Biochemist: The target is a C-type lectin-like protein from Pelodiscus sinensis.

Target sequence: SGRKASGCRHGWMHYGDHCFRFFPQKVTWSAAEVQCQHHHPSAHLASILSERERDVVAHYLSMSTSYARVWIGLHNPNKDRTWVWTDGSLFRYDSWNPGEPNNRGGREFCVEVWAHTGKQSLKHTCSSKGAPSGPCVH

Starting minibinder: MKAKVVRVSITVSRDEDGVVSLKVRVEFDDGFYIEITAEIVGDDVSLLVDEEDYGEDESSEQIKAAFKILFKAARKYAKSQ

Structure prediction before any mutation:
Amino acid sequence: SGRKASGCRHGWMHYGDHCFRFFPQKVTWSAAEVQCQHHHPSAHLASILSERERDVVAHYLSMSTSYARVWIGLHNPNKDRTWVWTDGSLFRYDSWNPGEPNNRGGREFCVEVWAHTGKQSLKHTCSSKGAPSGPCVH
Amino acid sequence: MKAKVVRVSITVSRDEDGVVSLKVRVEFDDGFYIEITAEIVGDDVSLLVDEEDYGEDESSEQIKAAFKILFKAARKYAKSQ
């Protein structure tokens, strides 16, 4: 209820116990993850852990970019139905677009969010440069 | 029954170092609030998103309203420069 000072570096958004920042370069998912660590050694592509956080991040992204979709830190590194956040957060919350996830077994998929809503969608290949880096979180 | 907005406060300030702060506070009739502070230094914008006793429900309208007001105020400030 009192005034809260930001604990984040300049240029980052402070929400909850986390700092978020969007970087606009179009890169592959893997490059986006590495670029987050370049900006801050503890940073990863953002995890979305609750409905409220999804809403905040989506509106922040709407301020930050005109791109419809951006990367987030969700993928299936074991090439199965096990989804993993790169920042190590427990995967409990999801908000997939209708019909998703529709991944085929045996392949790695990476996840984008629609910037307007924060809803999740599979990207067919993690090497696509079709989305901006997406927000970094630490 | 969704909470209704009872007050919107928009504050623009500049400190001694020339840092511009744009603060938008939205207060609701149930006592909840959402406050977004934007600090502008050159081309960089920092945000602090603060809310009291957030609900776990799916109501995003309060957050959406606050960001929309912030966007409008930020554009107005930029045009006045």

Structural biologist: All structures and binding effects here are predicted by computation, not measured in a laboratory.

Biochemist: What does A78L do to the binder?

Structural biologist: It is computed to be unfavorable. Ala78, in the binder's helix, has no steady target contact, and the leucine variant cannot be placed reliably. Contacts don't explain why.

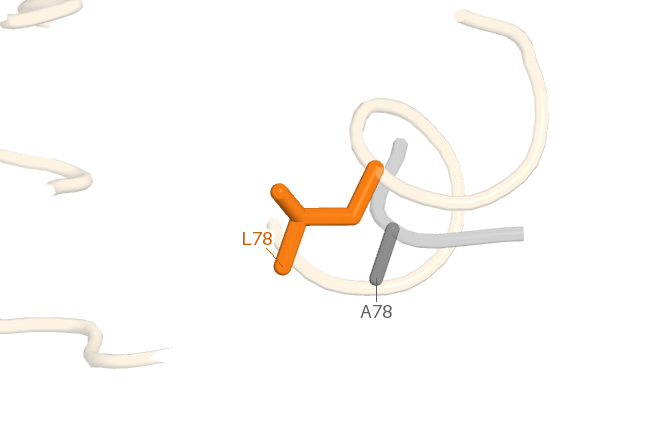
A78L overlaid on the earlier pose, old side chain gray and new orange, with no target residue (blue in these close-ups) near enough to draw. These views use one predicted model apiece and draw its polar contacts as dashes; the text goes by what most predictions agree on, which may be fewer bonds.

Biochemist: And E39L, in the third strand?

Structural biologist: The calculation disfavors it. Binder Glu39 only grazes target His10, yet with leucine the binding mode becomes uncertain. This position may prefer a polar side chain.

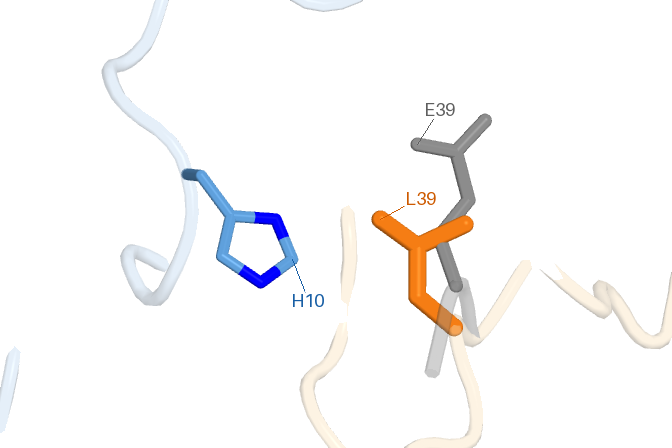
E39L overlaid on the earlier pose, with target His10.

Biochemist: What about V41T, on the same strand?

Structural biologist: That is computed to be unfavorable. Binder Val41 lightly brushes target His10. Threonine keeps the shape but swaps a methyl for a hydroxyl, and no clear pose emerges, so nonpolar character may matter.

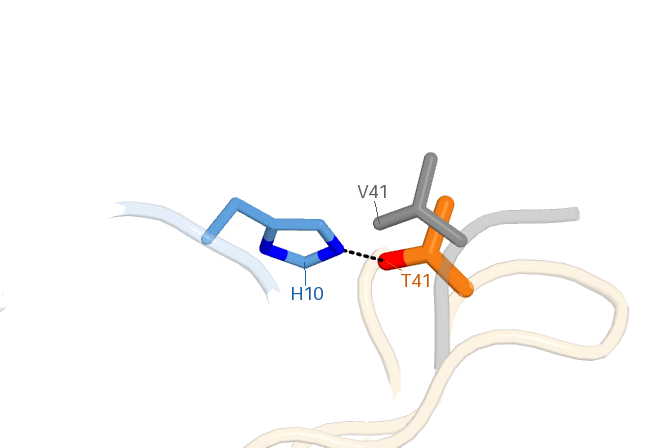
V41T with target His10.

Biochemist: How does D44E+D53N+K64A fare?

Structural biologist: It is favored by the calculation and becomes the baseline. In the binder's fourth strand, Glu44 keeps aspartate's salt bridge to target Arg21 and, being longer, also packs against His10. Loop residue Asn53 now skims target Arg52, while Ala64 in the helix gives up most of lysine's contact with target His59. Binder Glu51 and Phe67 gain packing on target Tyr15 and Val56, respectively. No single replacement can take the credit.

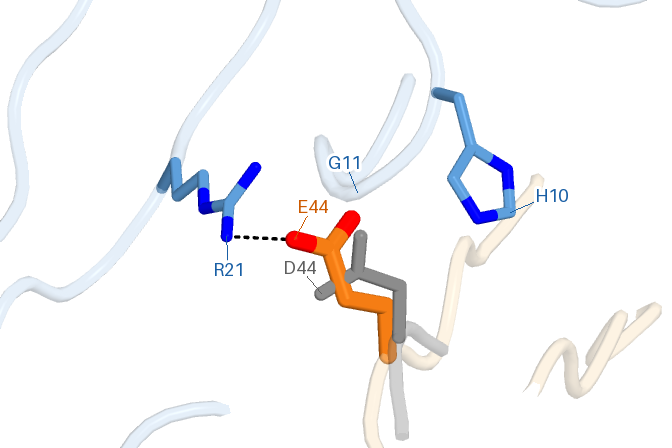
D44E with target His10, Gly11 and Arg21.

Biochemist: The next step is E35A+L47N+L48F.

Structural biologist: That is computed to be strongly unfavorable, leaving no dependable pose. Binder Glu35 hardly meets target Arg3, but both leucines are central. Leu47 forms backbone hydrogen bonds with target Trp12 and His14 and packs against Met13 and Tyr60; Leu48 rests on target Lys4, Ala5 and His14. Polar asparagine plausibly suits that nonpolar site poorly, though the effects aren't separated.

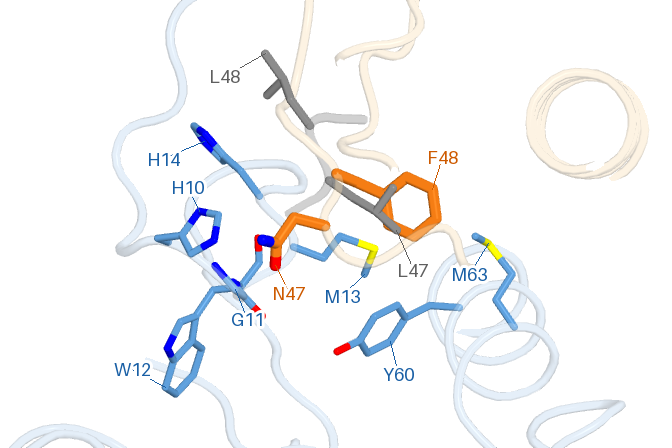
L47N and L48F overlaid on the earlier pose, with target residues including Trp12, Met13, His14 and Tyr60.

Biochemist: What about L47V alone?

Structural biologist: The calculation strongly disfavors it, and cannot settle on a complex. Valine could make the same backbone bonds, but is probably too short to replace leucine against target Met13 and Tyr60.

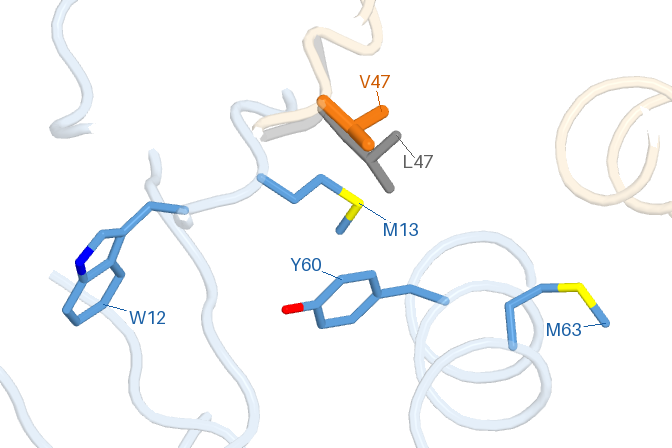
L47V with target Trp12, Met13, Tyr60 and Met63.

Biochemist: And L48P+E51L+N53D?

Structural biologist: Together they are computed to be strongly unfavorable, with no trustworthy placement. Binder Glu51 had a hydrogen bond to target Tyr15 and a salt bridge to Arg52, which Asn53 grazed. Proline at 48 lacks an amide hydrogen and could distort the pairing strand, but the blame can't be assigned.

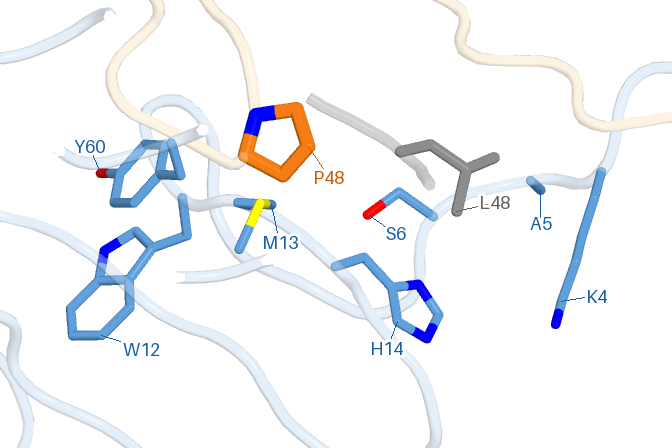
L48P overlaid on the earlier pose, with target residues including Lys4, Ala5 and His14.

Biochemist: What happens with E35D+E39S+L48S?

Structural biologist: The set is computed to be about neutral, so the baseline stays. Binder Ser48 trades leucine's packing for a hydrogen bond to target His14, while Asp35 and Ser39 make no lasting contact. Binder Glu44 gains packing on target Gly11, and Lys23 is no longer near the like-charged target Arg3, but binder Val49 and Asp50 lose packing on target Met13 and Lys4, respectively. These shifts may cancel.

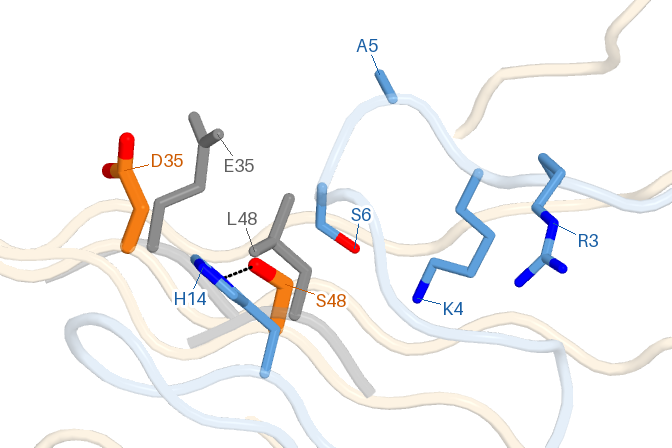
L48S and E35D with target Arg3, Lys4, Ala5, Ser6 and His14.

Biochemist: What does E44G do?

Structural biologist: It is strongly disfavored by the calculation, and the pose becomes unclear. Glycine has no side chain to reach target Arg21 or His10, and may also loosen the binder's strand.

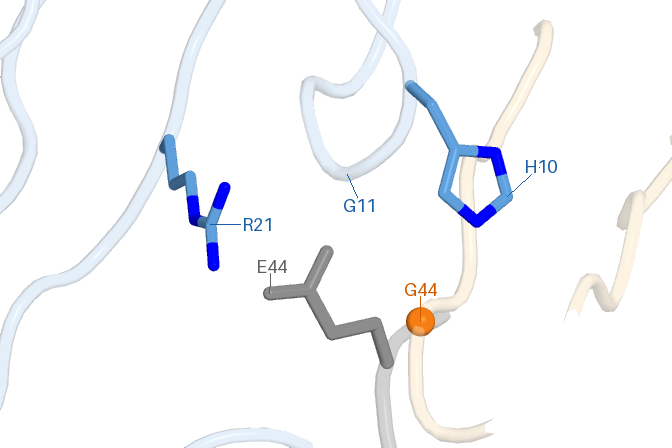
E44G with target His10, Gly11 and Arg21.

Biochemist: And E44H+V45Q+V49W?

Structural biologist: That combination is computed to be strongly unfavorable, with no reliable arrangement. Histidine removes the acid facing target Arg21. Binder Val45 only brushed target Gly11, but Val49 sat against target Met13, Tyr15 and Val56, its backbone bonded to His14. Tryptophan may be too bulky there, though it isn't tested alone.

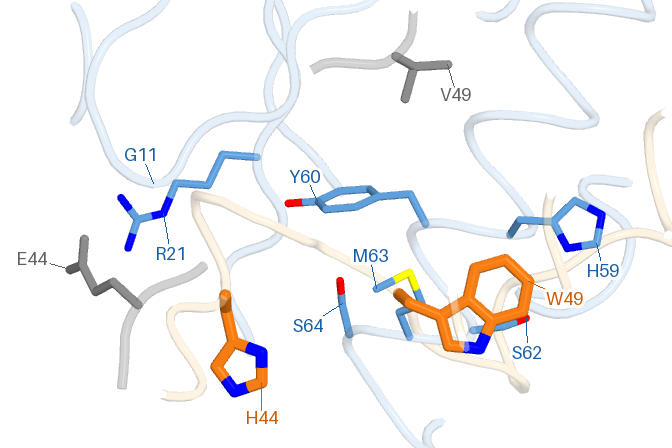
V49W and E44H overlaid on the earlier pose, with target residues including Arg21, His59, Tyr60 and Met63.

Biochemist: How about E44Q?

Structural biologist: The calculation disfavors it. Binder Gln44 still packs against target His10 and adds a hydrogen bond to it, but the Arg21 salt bridge is gone. Since the size is similar, the negative charge appears to matter.

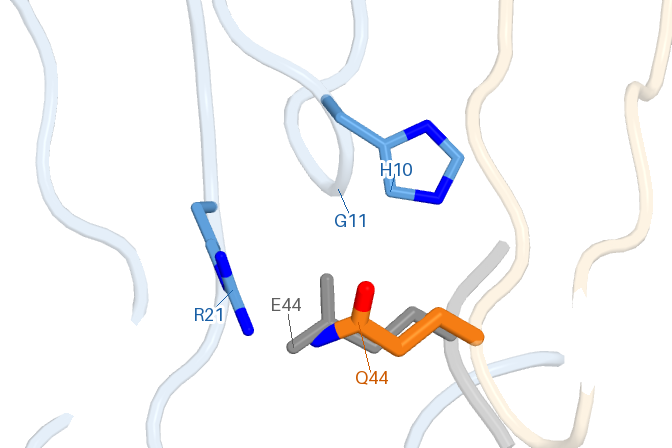
E44Q with target His10, Gly11 and Arg21.

Biochemist: What comes of K23H+V49I+E51S?

Structural biologist: It is computed to be strongly unfavorable, and the binder's position is unresolved. Lys23, in the binder's second strand, lay against the like-charged target Arg3. Isoleucine may crowd Val49's site, and serine probably falls short of target Tyr15 and Arg52, which binder Glu51 reached. Either could outweigh any relief of repulsion.

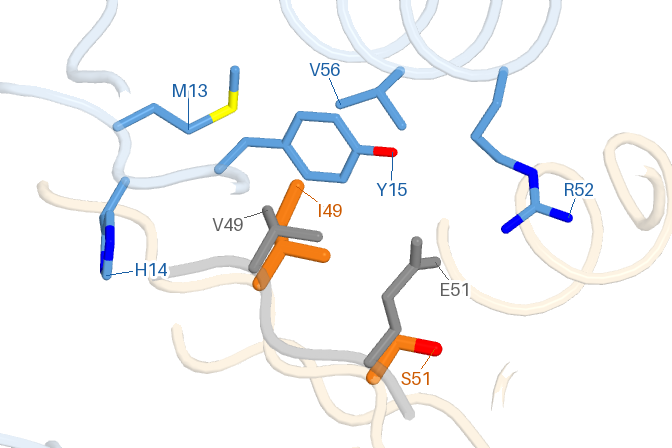
V49I and E51S with target Met13, His14, Tyr15, Arg52 and Val56.

Biochemist: And E35D+L48Q+E58A?

Structural biologist: This step is strongly disfavored by the calculation, with no convincing pose. Binder Glu35 and loop residue Glu58 only skimmed target Arg3 and Arg52, respectively. E35D was in the neutral set, so suspicion falls on the other replacements, perhaps glutamine failing to match Leu48's packing on target Lys4, Ala5 and His14.

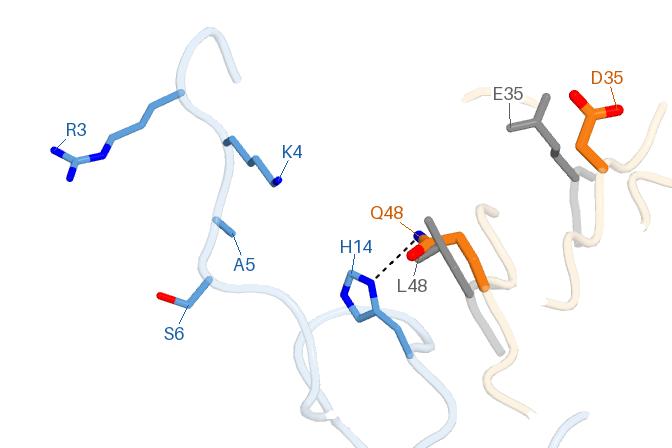
L48Q and E35D with target Arg3, Lys4, Ala5, Ser6 and His14.

Biochemist: What about E39I?

Structural biologist: It is computed to be strongly unfavorable, leaving the docking uncertain. Binder Glu39 has no steady target contact in this baseline, so contacts offer no explanation. Leucine also fared poorly while serine was tolerated in combination, suggesting a polar preference.

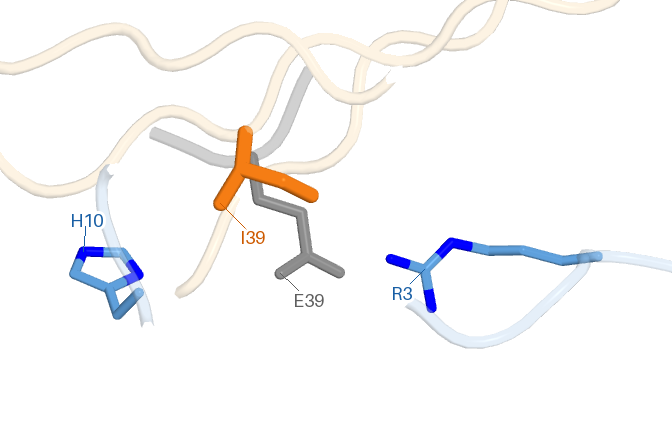
E39I overlaid on the earlier pose, with target Arg3 and His10.

Biochemist: What does F71K do in the helix?

Structural biologist: The calculation favors it, and it joins the baseline. Binder Lys71 packs against target Met63, as phenylalanine did. Its methylenes may preserve that contact while its charged tip faces water, but the contacts alone don't account for the gain.

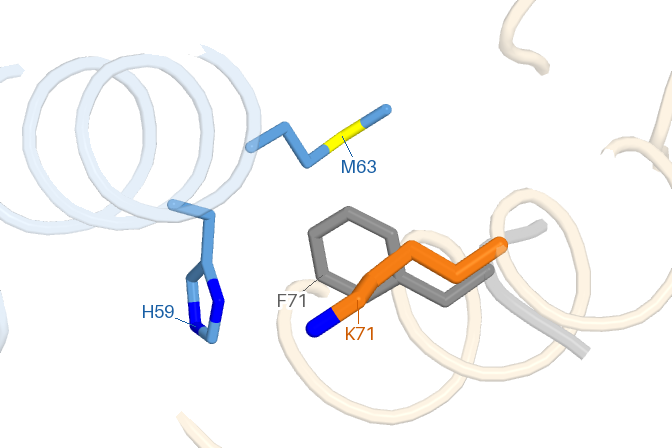
F71K with target His59 and Met63.

Biochemist: And L47V on this baseline?

Structural biologist: It is again computed to be strongly unfavorable, without a well-defined complex. That supports the inference that target Met13 and Tyr60 need leucine's reach.

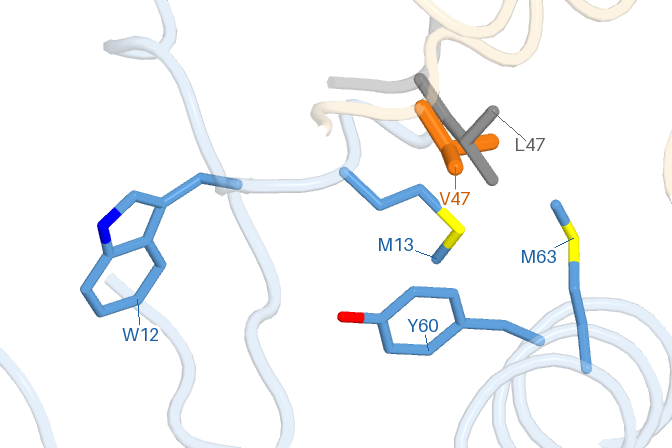
L47V with target Trp12, Met13, Tyr60 and Met63.

Biochemist: How does A78L fare now?

Structural biologist: It is disfavored by the calculation. Neither residue holds a target contact, yet binder Leu47 loses its backbone bond to target Trp12, and Leu48 its packing on target Ala5 and Ser6. The extra bulk may shift the binder's strand indirectly.

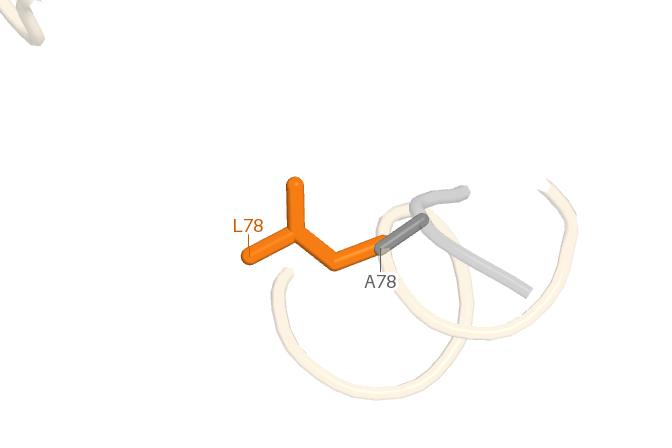
A78L, with no target residue near enough to draw.

Biochemist: And E51L by itself?

Structural biologist: It is computed to be favorable and is carried forward. Binder Leu51 gives up the hydrogen bond to target Tyr15 and the salt bridge to Arg52, but packs against both residues. Binder Glu52 also gains a backbone hydrogen bond to target Arg52. Covering the ring and arginine's aliphatic stem seems worth more than the polar bonds, and the earlier loss with L48P+E51L+N53D probably came from the other replacements.

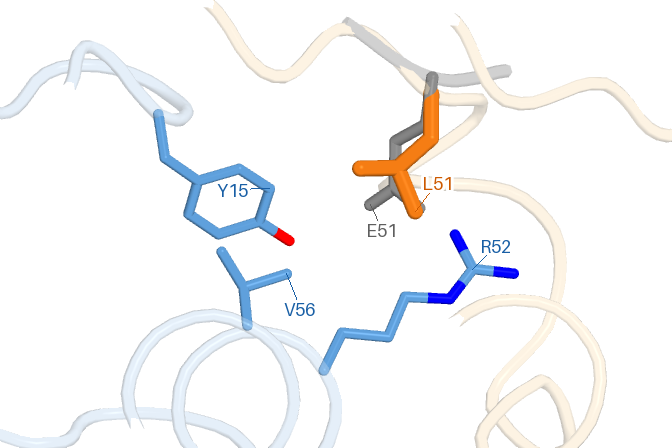
E51L with target Tyr15, Arg52 and Val56.

Biochemist: Which design is best overall?

Structural biologist: The one carrying D44E+E51L+D53N+K64A+F71K. It is strongly favored over the start, with a confidently predicted interface.

Final sequence: MKAKVVRVSITVSRDEDGVVSLKVRVEFDDGFYIEITAEIVGDEVSLLVDLENYGEDESSEQIAAAFKILKKAARKYAKSQ

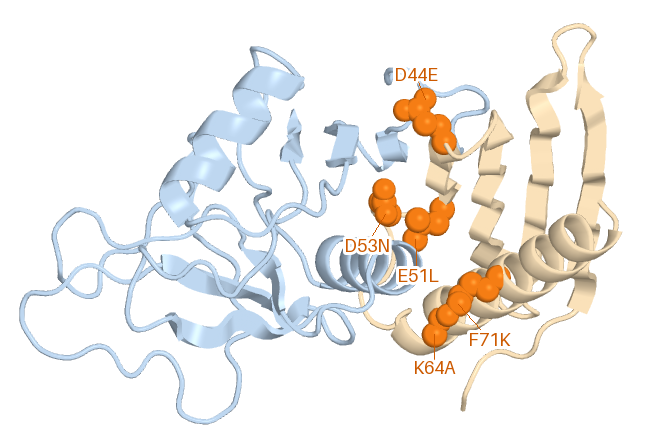
The final complex, target pale blue and binder pale orange, with side chains that differ from the start as orange spheres.

Biochemist: So what does this target want from a binder?

Structural biologist: The predictions favor a strand that pairs with target Trp12 and His14 through the backbones of binder Leu47 and Val49, with both side chains kept for the nonpolar patch around target Met13. On that strand, they favor glutamate at 44 facing target Arg21 and leucine at 51 against target Tyr15 and Arg52. Ser46 hydrogen-bonds to target His10 and Gly11, and position 48 takes leucine or, in one combination, serine.

The binder's helix covers target Val56, His59 and Met63 with nonpolar Ile63, Phe67 and Leu70, though these were never varied, and lysine is preferred to phenylalanine at 71. The predictions argue against shortening Leu47, removing the charge at 44, threonine at 41, leucine or isoleucine at 39, and leucine at 78.